The binder covered a patch of the arsenate reductase like protein from Spirochaeta thermophila where a proline-bearing loop lies beside short helices, mixing hydrophobic side chains with charged ones. The binder itself was a helical miniprotein of 92 residues, which met this surface through its second helix. All structures and binding changes described here were computed predictions rather than laboratory observations.

Target sequence: MVCIWRCEVNIIVYGTRKCRNTQKAIRFFKERRIPVQFFDLTERPFSPGEARKIAQALGNDVIDTESRLYRERLAFMEVSLEELLLEHPGALRTPVVREGTRITAGYVPEVWSSWFS

Starting binder: GMTKEELVEYYLEMKEKLFEKLEQRELVKDPEEKKDYVESYYYATRGFLRDIKWALEALVKKNPDSEEVKEIAKLMKEAIQEDLERLEKIKQ

Predicted starting complex, target first:
Amino acid sequence: MVCIWRCEVNIIVYGTRKCRNTQKAIRFFKERRIPVQFFDLTERPFSPGEARKIAQALGNDVIDTESRLYRERLAFMEVSLEELLLEHPGALRTPVVREGTRITAGYVPEVWSSWFS
Amino acid sequence: GMTKEELVEYYLEMKEKLFEKLEQRELVKDPEEKKDYVESYYYATRGFLRDIKWALEALVKKNPDSEEVKEIAKLMKEAIQEDLERLEKIKQ
Repeated sequence: MVCIWRCEVNIIVYGTRKCRNTQKAIRFFKERRIPVQFFDLTERPFSPGEARKIAQALGNDVIDTESRLYRERLAFMEVSLEELLLEHPGALRTPVVREGTRITAGYVPEVWSSWFS
Repeated sequence: GMTKEELVEYYLEMKEKLFEKLEQRELVKDPEEKKDYVESYYYATRGFLRDIKWALEALVKKNPDSEEVKEIAKLMKEAIQEDLERLEKIKQ
């Protein structure tokens, strides 16, 4: 039997349970019957390899410049993107959503829809 | 903002969870996985401890006339320094 999800789509949503946009992203994929793995940043930190890949793909777009942590502290520091991902996940623009080499930050369902065309 | 009592409780609870994860590194058999495991929790723990230290400094600034807040902040900074030293020993 051929399942409509045979195309081996592997979605990882990085975020927190308290983040509304993270919740909305998980629902976006579940409603479309797309398998999604939730990576809860309050339970497990990024590995250095993951941080490097995300930093390369997103650059500064991964930073939530509106977060209190960024505005009050990190904006005044020389912190690499890898260090920010590893040490300061509270300043990330969650959800970070990854499918293979394609990575987004924030709630961008129009981009995710294009991944399945 | 957190009260002084909330900040102390959060620090104690979270630091114990993070150091427990670091102590579990010996359960990871594969050397590359163990290296990644230790590095991941090292940076997460260091970031957490630095964030608490920063929050204490902010609390002291918000309460400049409170000797109780100043004394709590002093004690917690000393504990955080010990935690940072413990953390560096684990990484070695």

## Design 1: A55D

The replacement A55D scored far above the starting design. On the binder's second helix, Ala55 had made no lasting contact, whereas Asp55 formed a salt bridge with the target's Arg68. That arginine had started near the binder's Lys62, so a negative charge probably suited this positive neighborhood. This design became the running best.

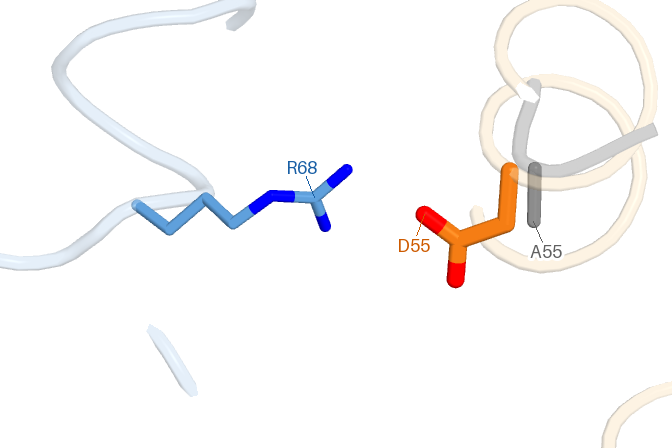
A55D beside the target's Arg68, with the old side chain in gray, the new one in orange and the target residue in blue. Each close-up shows one of several predicted models, with close polar atoms joined by dashes; the discussion ignores those that don't recur across predictions.

## Design 2: S40K and G47N

Together, S40K and G47N scored far below the running best. The binder's Ser40 had rested against the target's Pro45 and hydrogen-bonded to the backbone of Phe46, while binder Gly47 had grazed the target's Glu87 and His88. The variant could not be placed reliably. Larger side chains may have crowded these close approaches, though neither replacement was tested alone.

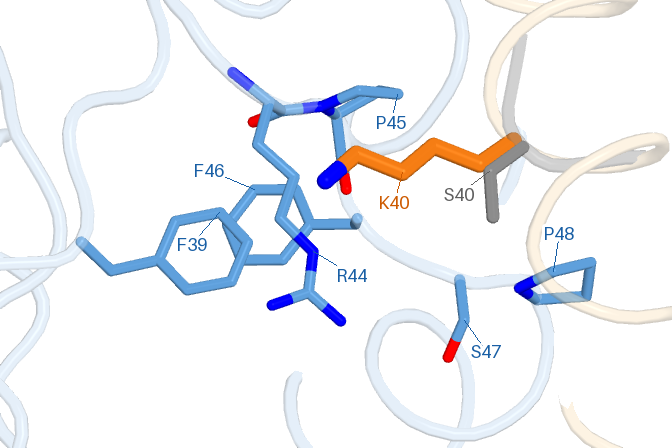
S40K laid onto the earlier pose, near target residues including Pro45 and Phe46.

## Design 3: D36G, Y43W and R46Q

Combining D36G, Y43W and R46Q put the design far below the running best. The binder's Asp36 had only brushed the target's Pro48, but Tyr43 had packed against target Leu86 and Glu87, and Arg46 had formed a salt bridge with that glutamate. No dependable pose emerged. The lost charge, the bulkier ring and a helix-loosening glycine were all plausible causes.

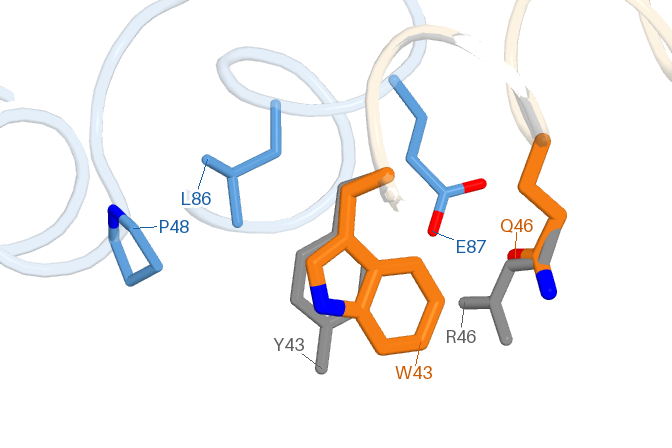
Y43W and R46Q overlaid on the earlier pose, with the target's Pro48, Leu86 and Glu87.

## Design 4: Y43S and R50L

Y43S with R50L also scored far below the running best, leaving the binder's placement uncertain. Serine is too small to reproduce the packing of binder Tyr43 against the target's Leu86 and Glu87, and leucine cannot replace the salt bridge from binder Arg50 to Glu87. Either loss could have mattered.

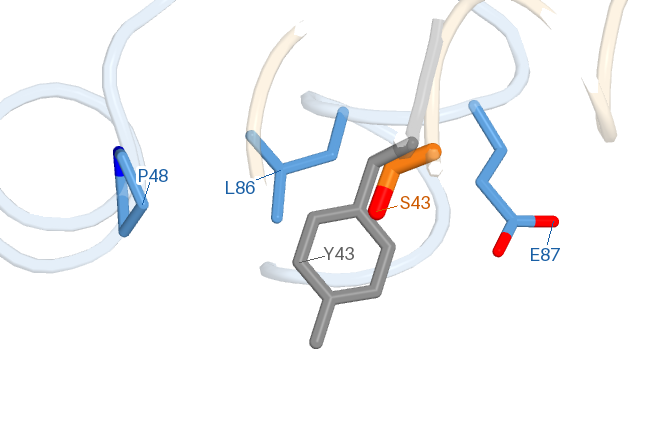
Y43S with the target's Pro48, Leu86 and Glu87.

## Design 5: Y41L, Y43E and L84F

The design carrying Y41L, Y43E and L84F landed far below the running best. The binder's Tyr41 had lain against the target's Pro45 and hydrogen-bonded to the backbone of target Glu43, a bond leucine's side chain cannot make. Y43E swapped a packing ring for a negative charge that target Glu87 might repel. Binder Leu84, on the third helix, had no stable contact. With no trustworthy pose, the causes remained unresolved.

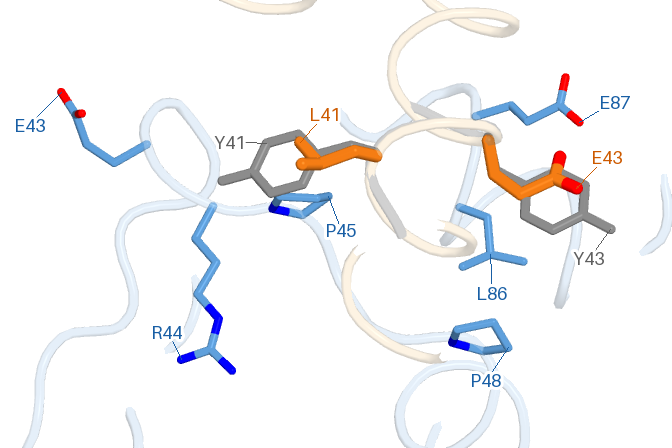
Y41L and Y43E superimposed on the earlier pose, near the target's Glu43, Pro45, Leu86 and Glu87.

## Design 6: E39M and Y41F

With E39M and Y41F, the design scored far below the running best. The binder's Glu39 had leaned on the target's Pro48. Phenylalanine at binder position 41 kept the ring but lacked the hydroxyl that could bond to the target's backbone. No clear pose was found, and either loss of polarity might have been responsible.

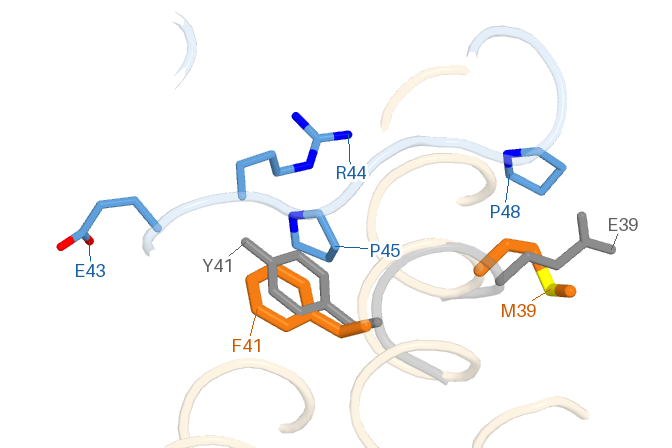
Y41F and E39M beside the target's Glu43, Arg44, Pro45 and Pro48.

## Design 7: Y10D, D51E and R86K

Y10D, D51E and R86K lifted the design far above the running best. The binder's Asp51 had formed a salt bridge with the target's Arg73 and a hydrogen bond to His88. Glu51, one carbon longer, gave up the bridge, kept the hydrogen bond and packed against target Leu69 and His88. Nearby, binder Trp54 gained packing with target Leu69 and Leu74 and a backbone hydrogen bond to Arg73, although binder Tyr41 lost its hydrogen bond.

Binder positions 10 and 86 made no persistent contact before or after, so D51E seemed the likeliest contributor, though it was not isolated. All three replacements were carried forward.

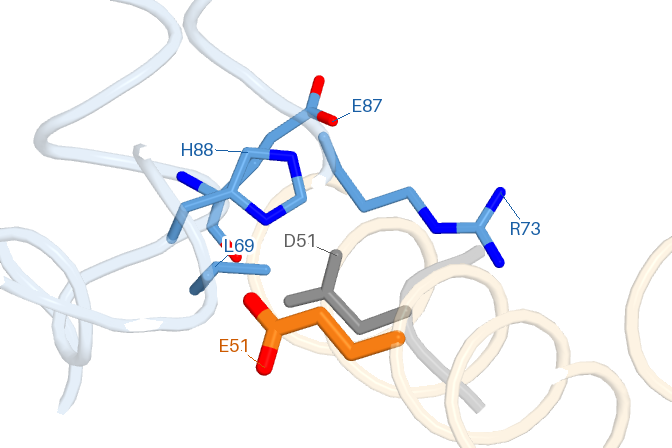
D51E among the target's Leu69, Arg73, Glu87 and His88.

## Design 8: S40M and Y41N

The pair S40M and Y41N scored far below the running best. Both original binder residues had sat against the target's Pro45, with Ser40 also bonding to the backbone of Phe46. Neither new residue held a contact, and the binder shifted on the target, suggesting that this pair had helped anchor it to the loop.

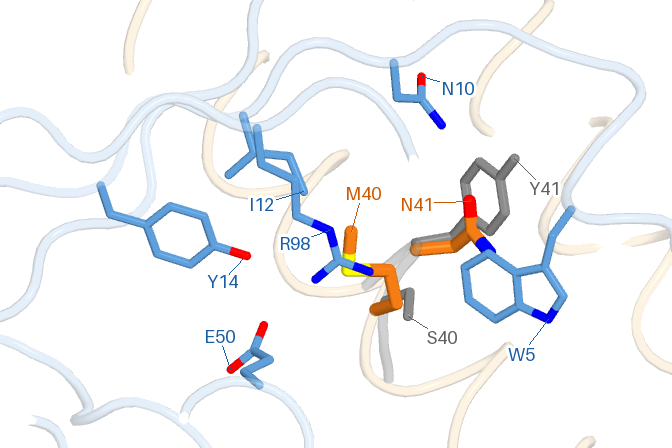
S40M and Y41N with the old binder laid onto the new pose, near target residues including Trp5, Ile12 and Tyr14.

## Design 9: E39N, G47A and W54M

E39N, G47A and W54M dropped the design far below the running best. The binder's Trp54 had spread across the target's Leu69, Arg73, Leu74, Met77 and His88, a surface that slender methionine probably could not cover. However, the binder residues facing target Pro48 and Glu87 changed too, and there was no reliable pose to inspect.

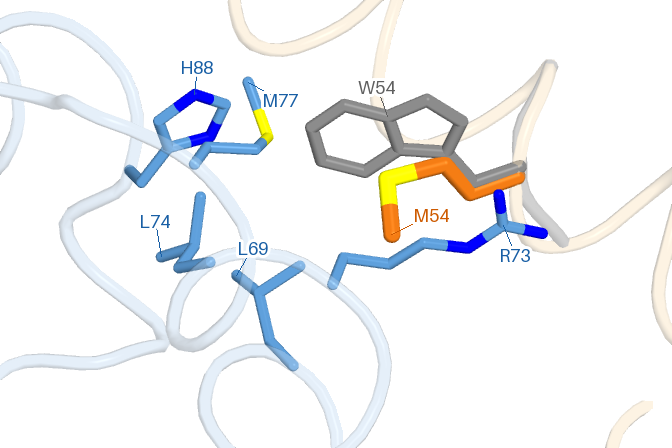
W54M laid onto the earlier pose, among the target's Leu69, Arg73, Leu74, Met77 and His88.

## Design 10: R50Y and W54Q

R50Y plus W54Q came in far below the running best, without a convincing placement. The binder lost Arg50's charge beside the target's Glu87 and exchanged Trp54's broad ring for a smaller, polar amide. Glutamine seemed a poor match for the target's leucines and methionine, but its share of the decline was unknown.

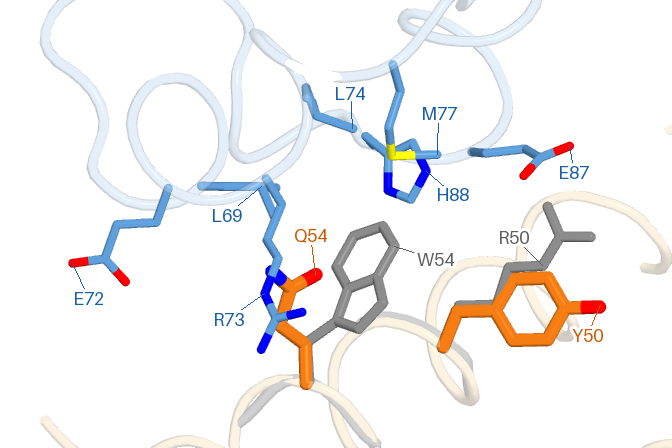
W54Q and R50Y overlaid on the earlier pose, with target residues including Leu69, Leu74, Met77 and Glu87.

## Design 11: E51N

On its own, E51N scored far below the running best. The binder's Asn51 hydrogen-bonded to the target's Arg73 in place of Glu51's contacts with Leu69 and His88. Binder Trp54 picked up target Glu72 but lost Leu69, Leu74 and its backbone bond to Arg73. This resembled the earlier arrangement with the equally short aspartate, suggesting that reach mattered here, perhaps alongside charge.

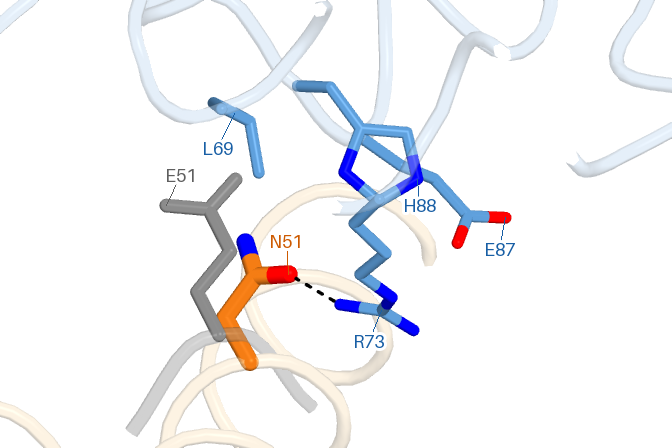
E51N with the target's Leu69, Arg73, Glu87 and His88.

## Design 12: R46Y and E51Y

Introducing R46Y and E51Y left the design far below the running best. One replacement removed a salt-bridge partner of the target's Glu87, and the other put a rigid ring where glutamate had fitted against target Leu69 and His88. The pose was uncertain, so lost charge and crowding remained only possible explanations.

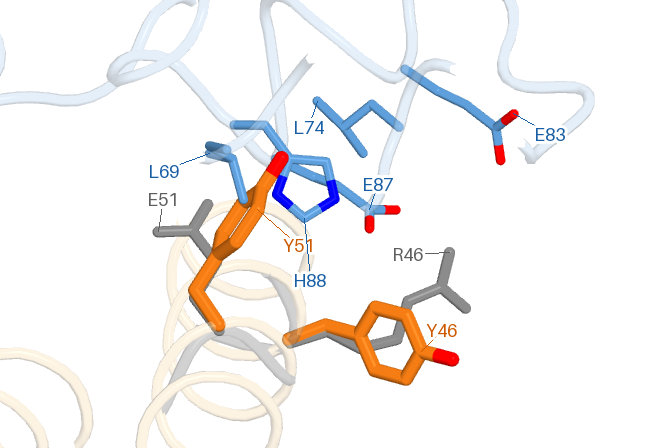
E51Y and R46Y superimposed on the earlier pose, near target residues including Leu69, Glu87 and His88.

## Design 13: M14R and A44L

M14R and A44L scored above the running best, and both were kept. The binder's Ala44 had touched only the target's Pro45, whereas Leu44 also reached Thr42 and Pro89. On the binder's first helix, Arg14 met target Thr42, where Met14 had made no regular contact. Binder Tyr41 regained its hydrogen bond to the backbone of target Glu43, while Trp54 lost its backbone bond to target Arg73. Fuller packing around the loop probably helped, through either replacement or both.

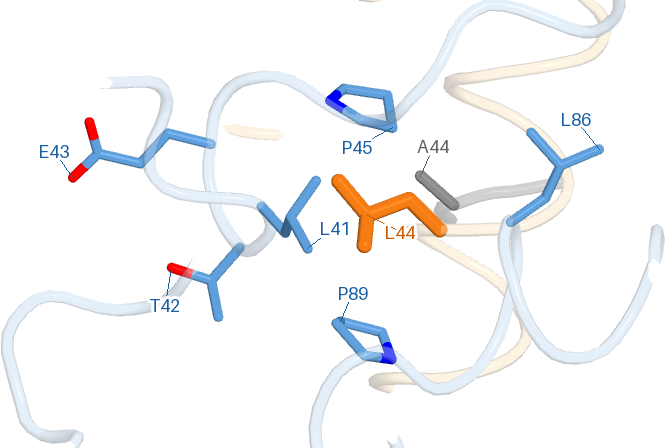
A44L among target residues including Thr42, Pro45 and Pro89.

## Design 14: Y43H, G47H and E51K

The combination of Y43H, G47H and E51K fell far below the running best and yielded no credible pose. It shrank the ring lying against the target's Glu83, Leu86 and Glu87, added bulk where glycine had skimmed the surface, and reversed the charge beside target His88. Any of these could have disrupted the fit.

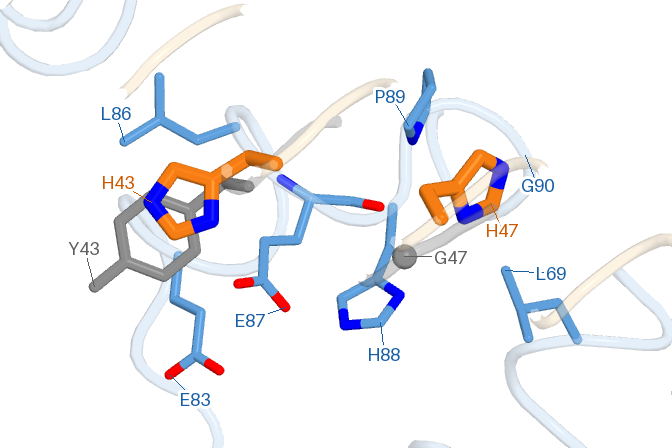
G47H and Y43H near target residues including Glu83, Leu86, Glu87 and His88.

## Design 15: L44V and E51R

With L44V and E51R, the design scored below the running best. The binder's shorter Val44 kept the target's Pro45 and Pro89 but lost Thr42. Binder Arg51 preserved glutamate's contacts and added a hydrogen bond to the backbone of target Glu87, so its reach may have limited the damage.

Elsewhere, binder Arg14 lost target Thr42, Tyr41 lost its hydrogen bond, and Trp54 lost target Leu74. The binder's Glu39 also came near the target's like-charged Glu82. These costs could not be assigned to one replacement.

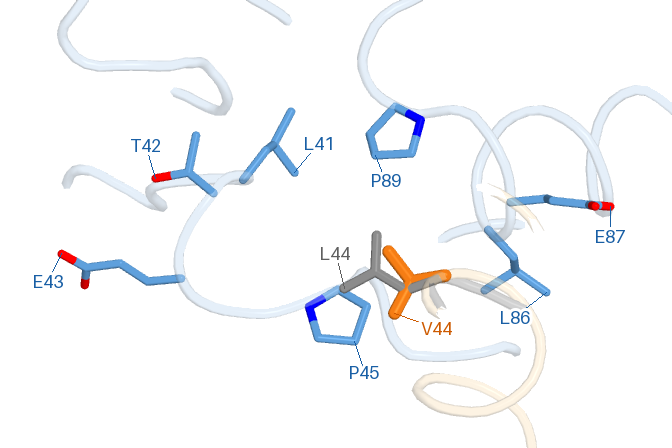
L44V beside target residues including Thr42, Pro45 and Pro89.

## Design 16: E39F and G47K

E39F together with G47K scored far below the running best. An aromatic ring replaced the glutamate at the target's Pro48, and a long lysine replaced the glycine beside target Glu87 and His88. Lack of room may have outweighed any attraction to Glu87, but no dependable pose was available to show it.

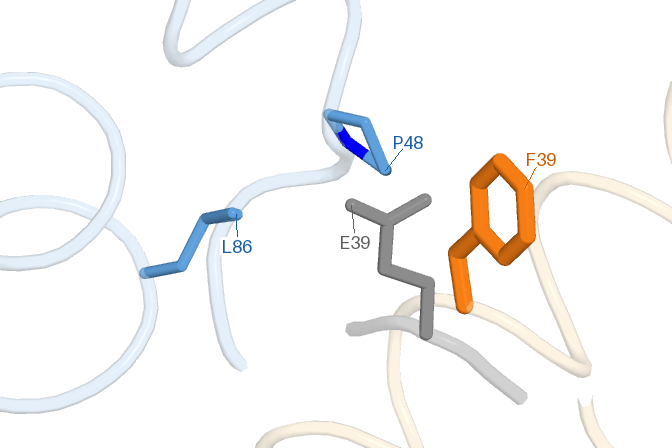
E39F with the target's Pro48 and Leu86.

## What the predictions favored

Design 13 was the best overall. It carried Y10D, M14R, A44L, D51E, A55D and R86K, scored far above the start and had a confidently predicted interface.

Final binder: GMTKEELVEDYLERKEKLFEKLEQRELVKDPEEKKDYVESYYYLTRGFLREIKWDLEALVKKNPDSEEVKEIAKLMKEAIQEDLEKLEKIKQ

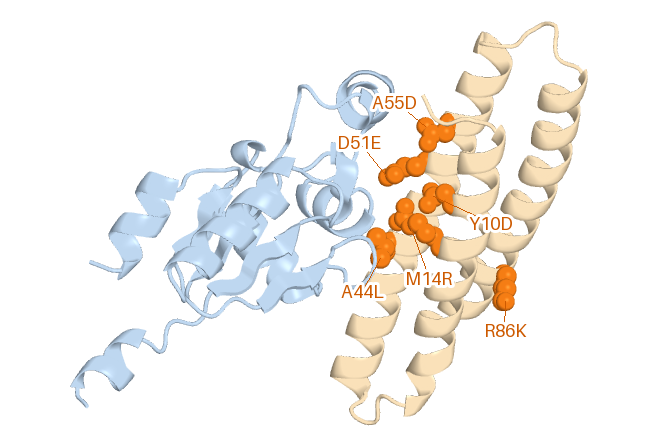
The whole final complex, with the target in pale blue, the binder in pale orange and side chains that differ from the start as orange spheres.

The binder's second helix carried most of the interface. Against the target's stretch from Thr42 to Pro48, the predictions favored a small hydrogen-bonding Ser40, a hydroxyl-bearing ring at Tyr41 and a hydrophobic Leu44, flanked by the binder's Arg14, Asp36 and Glu39. Around target Glu87, they favored the binder's aromatic Tyr43 and positive Arg46 and Arg50.

Near target Leu69 and His88, predicted binding was best with a long, polar Glu51 and a broad Trp54 on the binder. An acid at binder position 55 helped when introduced, although its bridge to target Arg68 was absent from the final interface, where binder Glu57 paired with target Arg73.

The predictions argued most directly against shortening binder Glu51 to asparagine. From combined replacements, they also cautioned against enlarging Ser40 or Gly47, replacing Glu39, exchanging the interface's aromatic residues, or removing either arginine facing the target's Glu87.